# Side-chain replacements in a minibinder against ClpS

The target is the ATP-dependent Clp protease adaptor protein ClpS from an unclassified Synechocystis.

Target sequence: MATEVLNKPSNSTIRKHAPRYRVLLHNDDFNSMEHVVQTLIQTVAGMTQPQAVDIMMEAHVNGMSLVITCELEHAEFYCETLRSHGLSSTIEPDE

Starting binder sequence: MDKEKYARKIIFPIEFAIRELKKLLKENGASPEDRKKVRKLQKEFKKAAKEAEKNSSPESARALKEILRELLSMLLKIQYPSKNNDRWRKQ

This is the structural model for those sequences.
């Protein structure tokens, strides 16, 4: 049943219930606030500076913040890109 | 865990941002308006920090976050002027 769906780019049924992933930003002491904010804006489509500041501050205060929830392929891209700029990022399923 | 007082976690970043902003304004030629804004934000910060230390309330934390946003707005304009700050100031 699930096997045949895997070979097709998202049909409407899979798209609607396809697994989503949370891209997380973790606090770190190595990056300036400006760098974190600028990197989020440059990396995540549609990210505004007020949003990026809130994400950065949440990570600072709580140790972790949600950047975006999206499909696995995009989540992997965002996470790798954030890491390539020296930020601490992970992904996890949105269950 | 870092469930310490919210104000302590925000105060240090704001102090750092103020020092960096003053340094950059000195290096790049501060306008009178920029100097006035930094002094205003620093005064607001001292008030909000004292209130947050007495009462670690969501309101005092929100005031501190707004101050940090303003400081970062100024810092980014100086450090990334080629970006035009279009997304920053569209509103």
């Amino acid at each position: 049943m699930a096997t045949e769906v895997l070979n097709k780019p998202s049909n409407s049924t899979i798209r609607k219930h396809a697994p989503r992933y949370r891209v997380l930003l973790h606090n770190d002491d190595f990056n300036s606030m400006e760098h974190v904010v600028q990197t989020l804006i440059q990396t995540v489509a549609g990210m505004t500076q007020p949003q990026a500041v809130d994400i950065m501050m949440e990570a600072h205060v709580n140790g972790m913040s949600l950047v975006i929830t999206c499909e696995l392929e995009h989540a992997e891209f965002y996470c790798e890109t954030l890491r390539s700029h020296g930020l601490s990022s992970t992904i996890e399923p949105d269950e | 865990m870092d469930k310490e007082k919210y104000a302590r976690k925000i105060i240090f970043p704001i102090e750092f941002a103020i020092r960096e902003l003053k340094k950059l304004l000195k290096e790049n030629g501060a306008s009178p308006e920029d100097r006035k804004k930094v002094r205003k934000l620093q005064k607001e910060f001292k008030k909000a920090a004292k209130e947050a230390e007495k009462n670690s309330s969501p309101e005092s934390a929100r005031a501190l976050k707004e101050i940090l946003r303003e400081l970062l707005s100024m810092l980014l304009k100086i450090q990334y002027p080629s970006k035009n700050n279009d997304r920053w100031r569209k509103q």

Every structure and outcome here comes from computer prediction rather than measurement.

## Tyr80Leu

Q: What does leucine do in place of Tyr80, in the loop after the binder's third helix?

A: The mutant scores below the starting design, which remains the current lead. Tyr80 rests against the target's Gln38, whereas the leucine mutant has no reliable modelled pose. A flat aromatic ring may cover the glutamine better than a shorter, branched side chain.

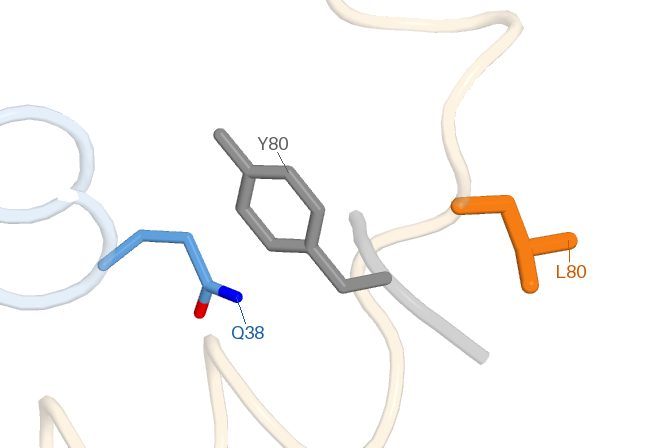
Tyr80Leu near target Gln38, overlaid on the earlier pose, with the old side chain gray, the new one orange and target residues blue. Each close-up shows one of several predicted models, with close polar atoms joined by dashes; the text counts only contacts that most of the models share.

## Tyr6Lys + Leu76Arg

Q: How does the binder fare with positive charges at these sites in helices 1 and 3?

A: It is predicted to bind far more weakly. In the current lead, Tyr6 touches target Val61, and Leu76 lies against target Glu34, Val37 and Gln49. The mutant cannot be placed with confidence. Both replacements put charge beside a valine, and either could be responsible.

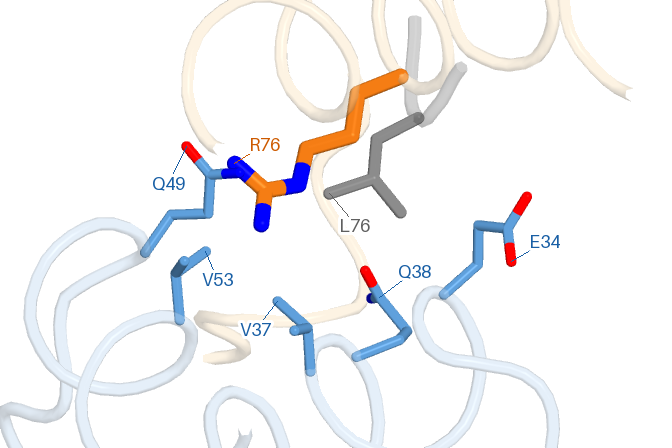
Leu76Arg overlaid on the earlier pose, with target Glu34, Val37, Gln38, Gln49 and Val53.

## Pro13Asp + Leu72Asp

Q: What follows from placing one aspartate in helix 1 and another in helix 3?

A: The pair is predicted to be severely damaging. Pro13 and Leu72 both contact target Met33, and Leu72 also meets Glu34 and Val53. No dependable pose emerges with the aspartates. Burying carboxylates against nonpolar groups is generally costly, though the two effects cannot be separated here.

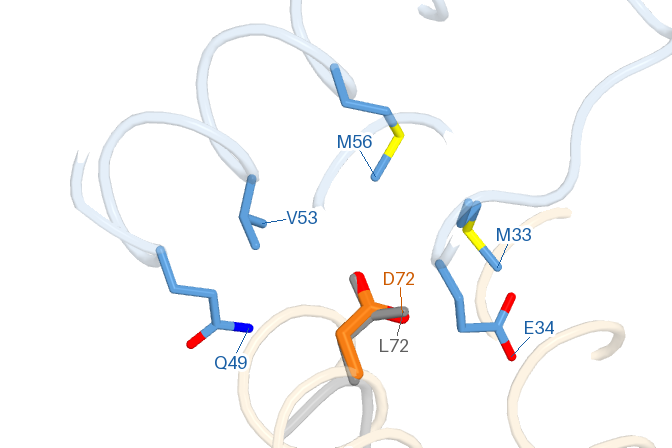
Leu72Asp overlaid on the earlier pose, with target Met33, Glu34, Gln49, Val53 and Met56.

## Leu75Arg

Q: What is the effect of arginine at position 75 in helix 3?

A: This mutant scores far below the current lead. Leu75 leans on target Glu34, so arginine might seem a natural partner, yet the mutant's placement is uncertain. The leucine probably supplies nonpolar packing against the glutamate's carbon atoms, which an opposite charge does not replace.

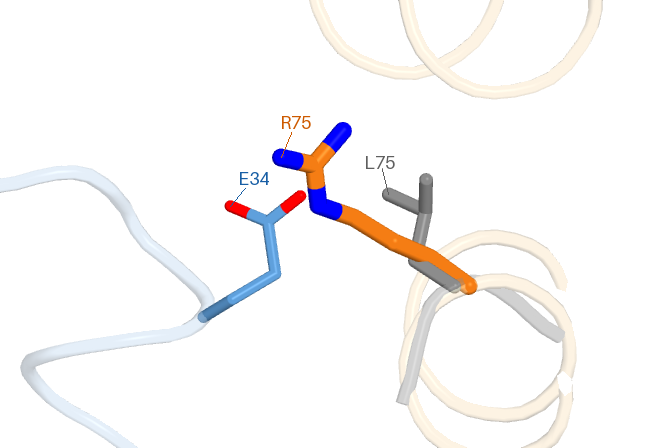
Leu75Arg overlaid on the earlier pose, beside target Glu34.

## Leu76Phe + Gln79Asp

Q: How do an aromatic ring and an acid perform near the end of helix 3?

A: Much weaker binding is predicted. Leu76 fits against target Glu34, Val37 and Gln49, and Gln79 also touches Glu34; the mutant yields no trustworthy pose. Phenylalanine may crowd the site, aspartate may repel Glu34, or both may contribute.

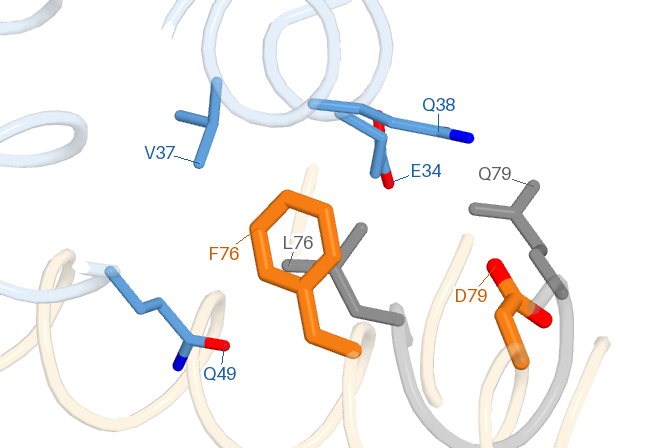
Leu76Phe + Gln79Asp, with target Glu34, Val37, Gln38 and Gln49.

## Glu66Lys + Arg69Glu

Q: What happens when two charges in helix 3 are reversed?

A: The mutant is predicted to bind more tightly and becomes the current lead, with both replacements carried forward. Position 66 has no persistent target contact before or after. Arg69 forms a salt bridge with target Asp54 and touches Val53, while Glu69 keeps Val53, adds Pro50 and makes a backbone hydrogen bond with Gln49.

Elsewhere, binder Met1 and Lys5 reach target Val61, with Lys5 hydrogen bonding to its backbone, and Leu72 loses contact with target Val53. The binder may settle more favorably overall, but this mutant alone cannot credit either replacement.

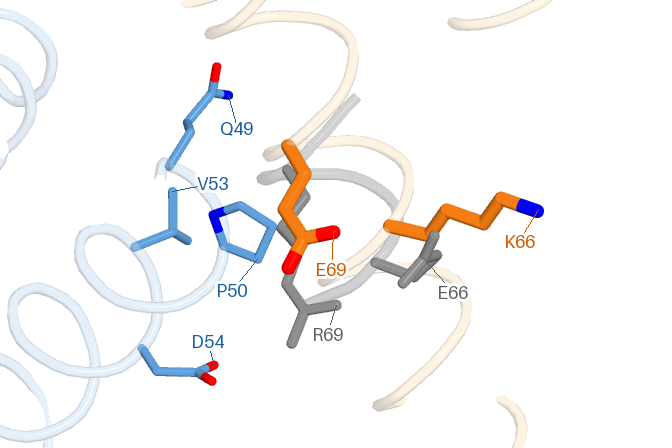
Glu66Lys + Arg69Glu, with target Gln49, Pro50, Val53 and Asp54.

## Leu72Lys + Tyr80Trp

Q: What comes of lysine in helix 3 together with tryptophan in the following loop?

A: The combination scores far below the current lead, and the binder adopts a different pose. Position 72 leaves target Met33 and Glu34 to touch Met57 and form a salt bridge with Asp54. Position 80 moves from target Gln38 to Met33, Val37, Gln49 and Val53. These new contacts apparently fail to compensate for the original arrangement.

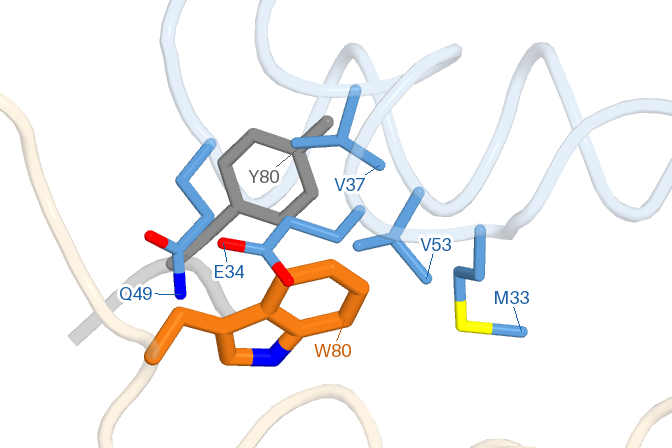
Tyr80Trp with the old binder overlaid on the new pose, showing target Met33, Glu34, Val37, Gln49 and Val53.

## Tyr80Trp

Q: How does the tryptophan fare on its own?

A: It is predicted to bind more weakly than the current lead. Trp80 keeps tyrosine's contact with target Gln38 and adds Gln42, but binder Lys5 loses its hydrogen bond to the target's Val61 backbone. The larger ring may shift the binder. The drop is smaller than with the preceding pair, suggesting that Leu72Lys adds to the damage there.

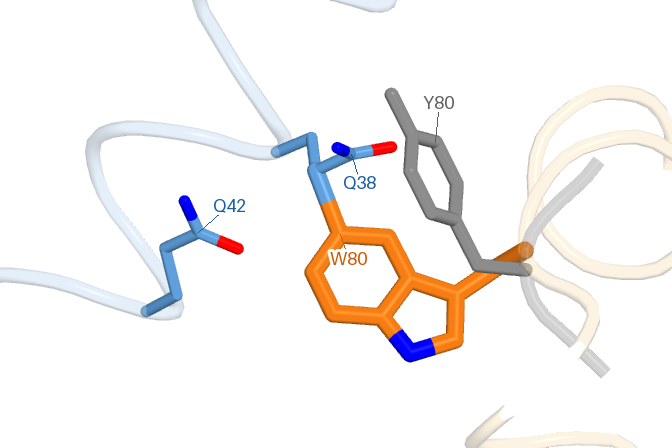
Tyr80Trp beside target Gln38 and Gln42.

## Tyr6His + Pro13Ala

Q: What results from two smaller residues in helix 1?

A: Together they are predicted to be highly damaging. In the current lead, Tyr6 lies on target Met57 and Pro13 on target Met33. The mutant has no convincing pose. Both replacements offer less nonpolar surface to these methionines, a plausible cause that cannot be pinned on either one.

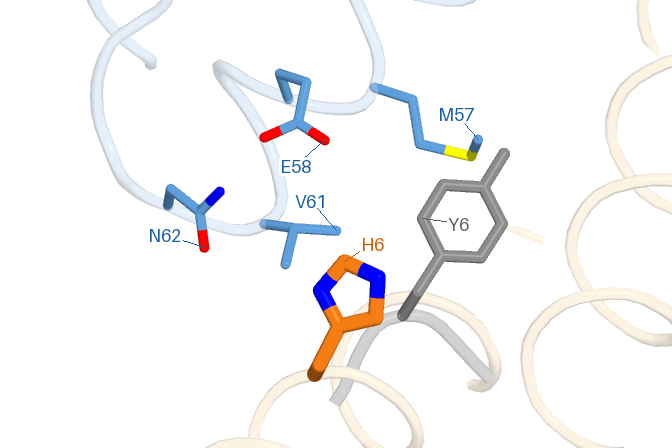
Tyr6His, with target Met57, Glu58, Val61 and Asn62.

## Phe16Pro + Leu72Val

Q: How does the design respond to proline in helix 1 and valine in helix 3?

A: It scores below the current lead. Phe16 only grazes target Met33, and Pro16 has no lasting contact. Val72 retains target Met33 but trades Glu34 for Val37 and Val53. Binder Pro13 gains target His60, while Met1 and Lys5 lose their hold on target Val61. Proline could distort helix 1, or the shorter valine could reseat helix 3.

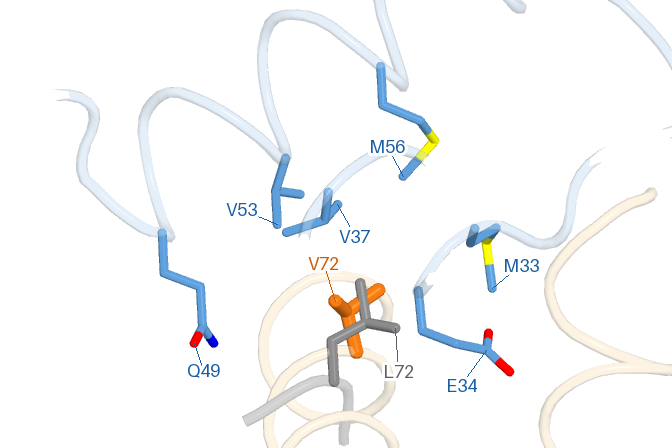
Leu72Val, with target Met33, Glu34, Val37, Gln49, Val53 and Met56.

## Pro13Leu

Q: What does leucine bring to position 13 in helix 1?

A: Weaker binding is predicted. Where proline meets only target Met33, leucine also reaches Met57 and His60. Binder Phe16 settles on Met33, and Tyr6 and Lys9 gain hydrogen bonds to target Glu58 and the Val61 backbone, respectively. However, Lys5 lets go of Val61 and Tyr6 leaves Met57. The contacts do not clearly explain why this exchange is unfavorable.

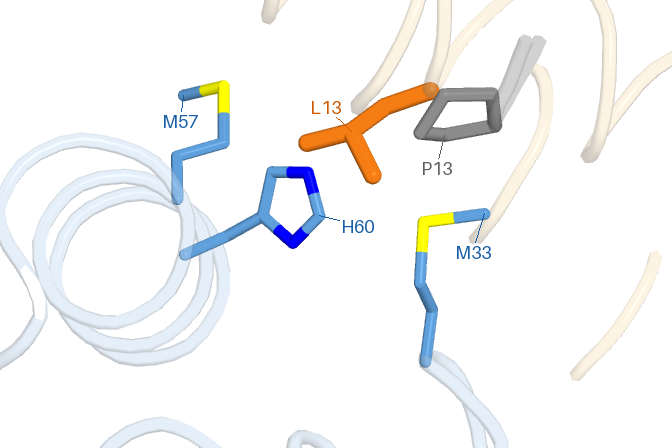
Pro13Leu, with target Met33, Met57 and His60.

## Pro13Phe

Q: And phenylalanine at the same position?

A: This replacement is predicted to be advantageous and joins the current lead. The ring extends proline's contact with target Met33 to Met56, Met57 and His60. Flexible methionine side chains pack well around aromatic rings, and phenylalanine probably fills this patch better than proline or leucine.

Binder Phe16 also gains target Met33, and Lys65 gains Val53. The mutant comes out ahead even though Leu68 loses target Met33 and Met57 and Lys9 loses its backbone hydrogen bond with His60.

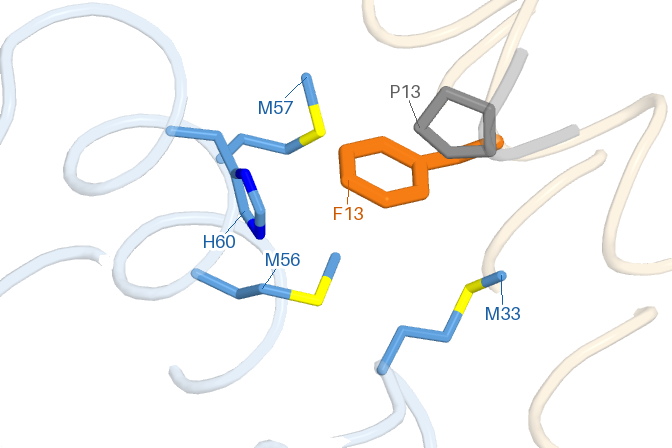
Pro13Phe, with target Met33, Met56, Met57 and His60.

## Lys9Trp

Q: What is the effect of tryptophan one helical turn earlier?

A: It is predicted to be tolerated, scoring about level with the current lead, which keeps Lys9. Lysine touches target Val61, and tryptophan touches both Val61 and His60. The position seems to have room for bulk without rewarding it.

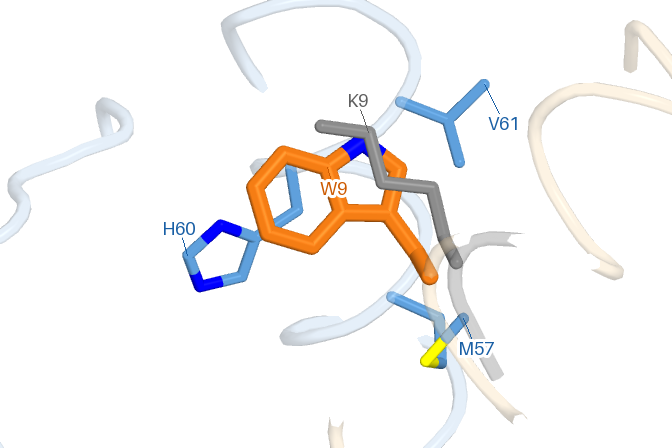
Lys9Trp, with target Met57, His60 and Val61.

## Phe13Trp

Q: How does a larger aromatic ring perform at position 13?

A: The mutant is predicted to bind much more weakly. Phe13 sits among target Met33, Met56, Met57 and His60, but with tryptophan no pose can be trusted. The double ring may be too large or awkwardly shaped for the site. Taken with the leucine result, this suggests that fit matters more than hydrophobic bulk alone.

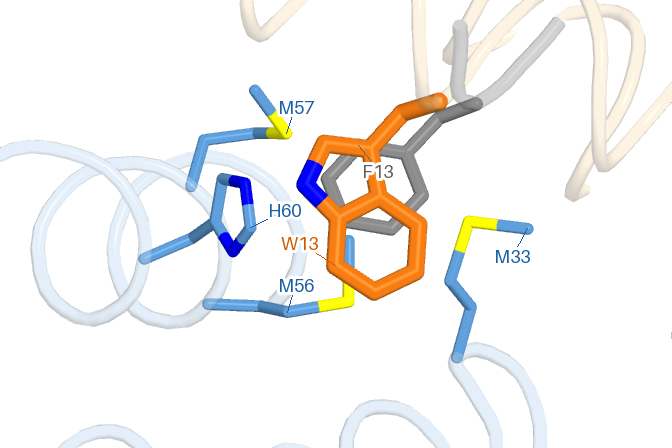
Phe13Trp, with target Met33, Met56, Met57 and His60.

## Phe16Gln

Q: What happens when position 16 in helix 1 becomes polar?

A: The mutant scores above the current lead and takes its place. Phe16 lies against target Met33, whereas Gln16 hardly brushes it, so added contact does not explain the gain. Perhaps a flexible, helix-friendly polar residue suits the interface edge better than a second ring beside Phe13.

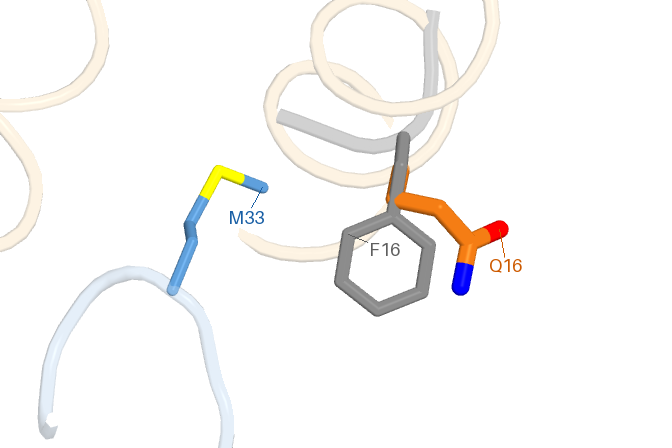
Phe16Gln beside target Met33.

## Gln79Phe

Q: What does phenylalanine do at position 79 in helix 3?

A: It is predicted to be damaging. Both glutamine and phenylalanine touch target Glu34, but in the mutant, binder Leu75 no longer does. The ring may displace that neighboring contact while offering the glutamate no polar partner.

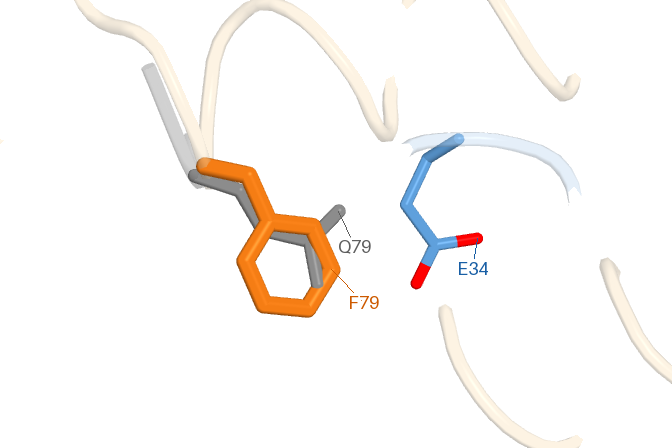
Gln79Phe beside target Glu34.

## Glu69Arg

Q: What follows from restoring arginine at position 69 while keeping Lys66?

A: The mutant scores far below the current lead, so Glu69 stays. Arginine keeps target Pro50, adds Val53 and re-forms the Asp54 salt bridge, and binder Leu68 regains target Met57. Lost are the hydrogen bond with target Gln49 and the contacts of binder Met1 and Lys5 with target Val61.

Those distant Val61 contacts also appear when Glu69 is first introduced. This suggests that position 69 influences how the whole binder sits and contributes to the earlier gain from Glu66Lys + Arg69Glu.

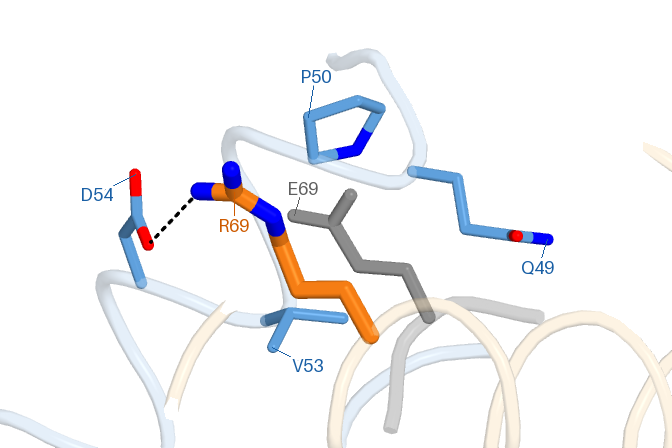
Glu69Arg, with target Gln49, Pro50, Val53 and Asp54.

## The final design

The best design carries Pro13Phe + Phe16Gln + Glu66Lys + Arg69Glu. It scores far above the start and has a confidently modelled interface.

Final binder sequence: MDKEKYARKIIFFIEQAIRELKKLLKENGASPEDRKKVRKLQKEFKKAAKEAEKNSSPESARALKKILEELLSMLLKIQYPSKNNDRWRKQ

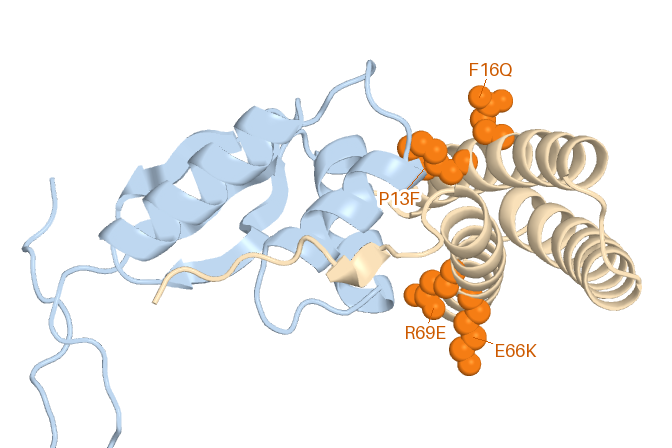
The final complex, with the target pale blue, the binder pale orange and side chains that differ from the start as orange spheres.

## What the predictions favor against ClpS

On helix 1, the predictions favor phenylalanine at binder position 13, set among target Met33, Met56, Met57 and His60. Binder Tyr6 and Ile10 add packing on Met57, while Met1, Lys5, Tyr6 and Lys9 gather around target Val61. Position 9 accepts lysine or tryptophan, and with Phe13 present, position 16 does better as glutamine than as phenylalanine.

On helix 3, they favor glutamate at position 69, beside target Gln49 and Pro50. In the final model, binder Ser73 also hydrogen bonds to Gln49, and Lys65 supplies the salt bridge to target Asp54. The best design keeps uncharged Leu72, Leu75, Leu76 and Gln79 against target Glu34, followed by Tyr80 on Gln38.

The predictions disfavor leucine or tryptophan at positions 13 and 80, arginine at 69 or 75, and phenylalanine at 79. Charges at 72 and 76 also look risky, although they appear only in paired replacements. Overall, the predictions reward side chains that fit their patch while preserving contacts along both helices, and an extra contact or salt bridge is not enough by itself.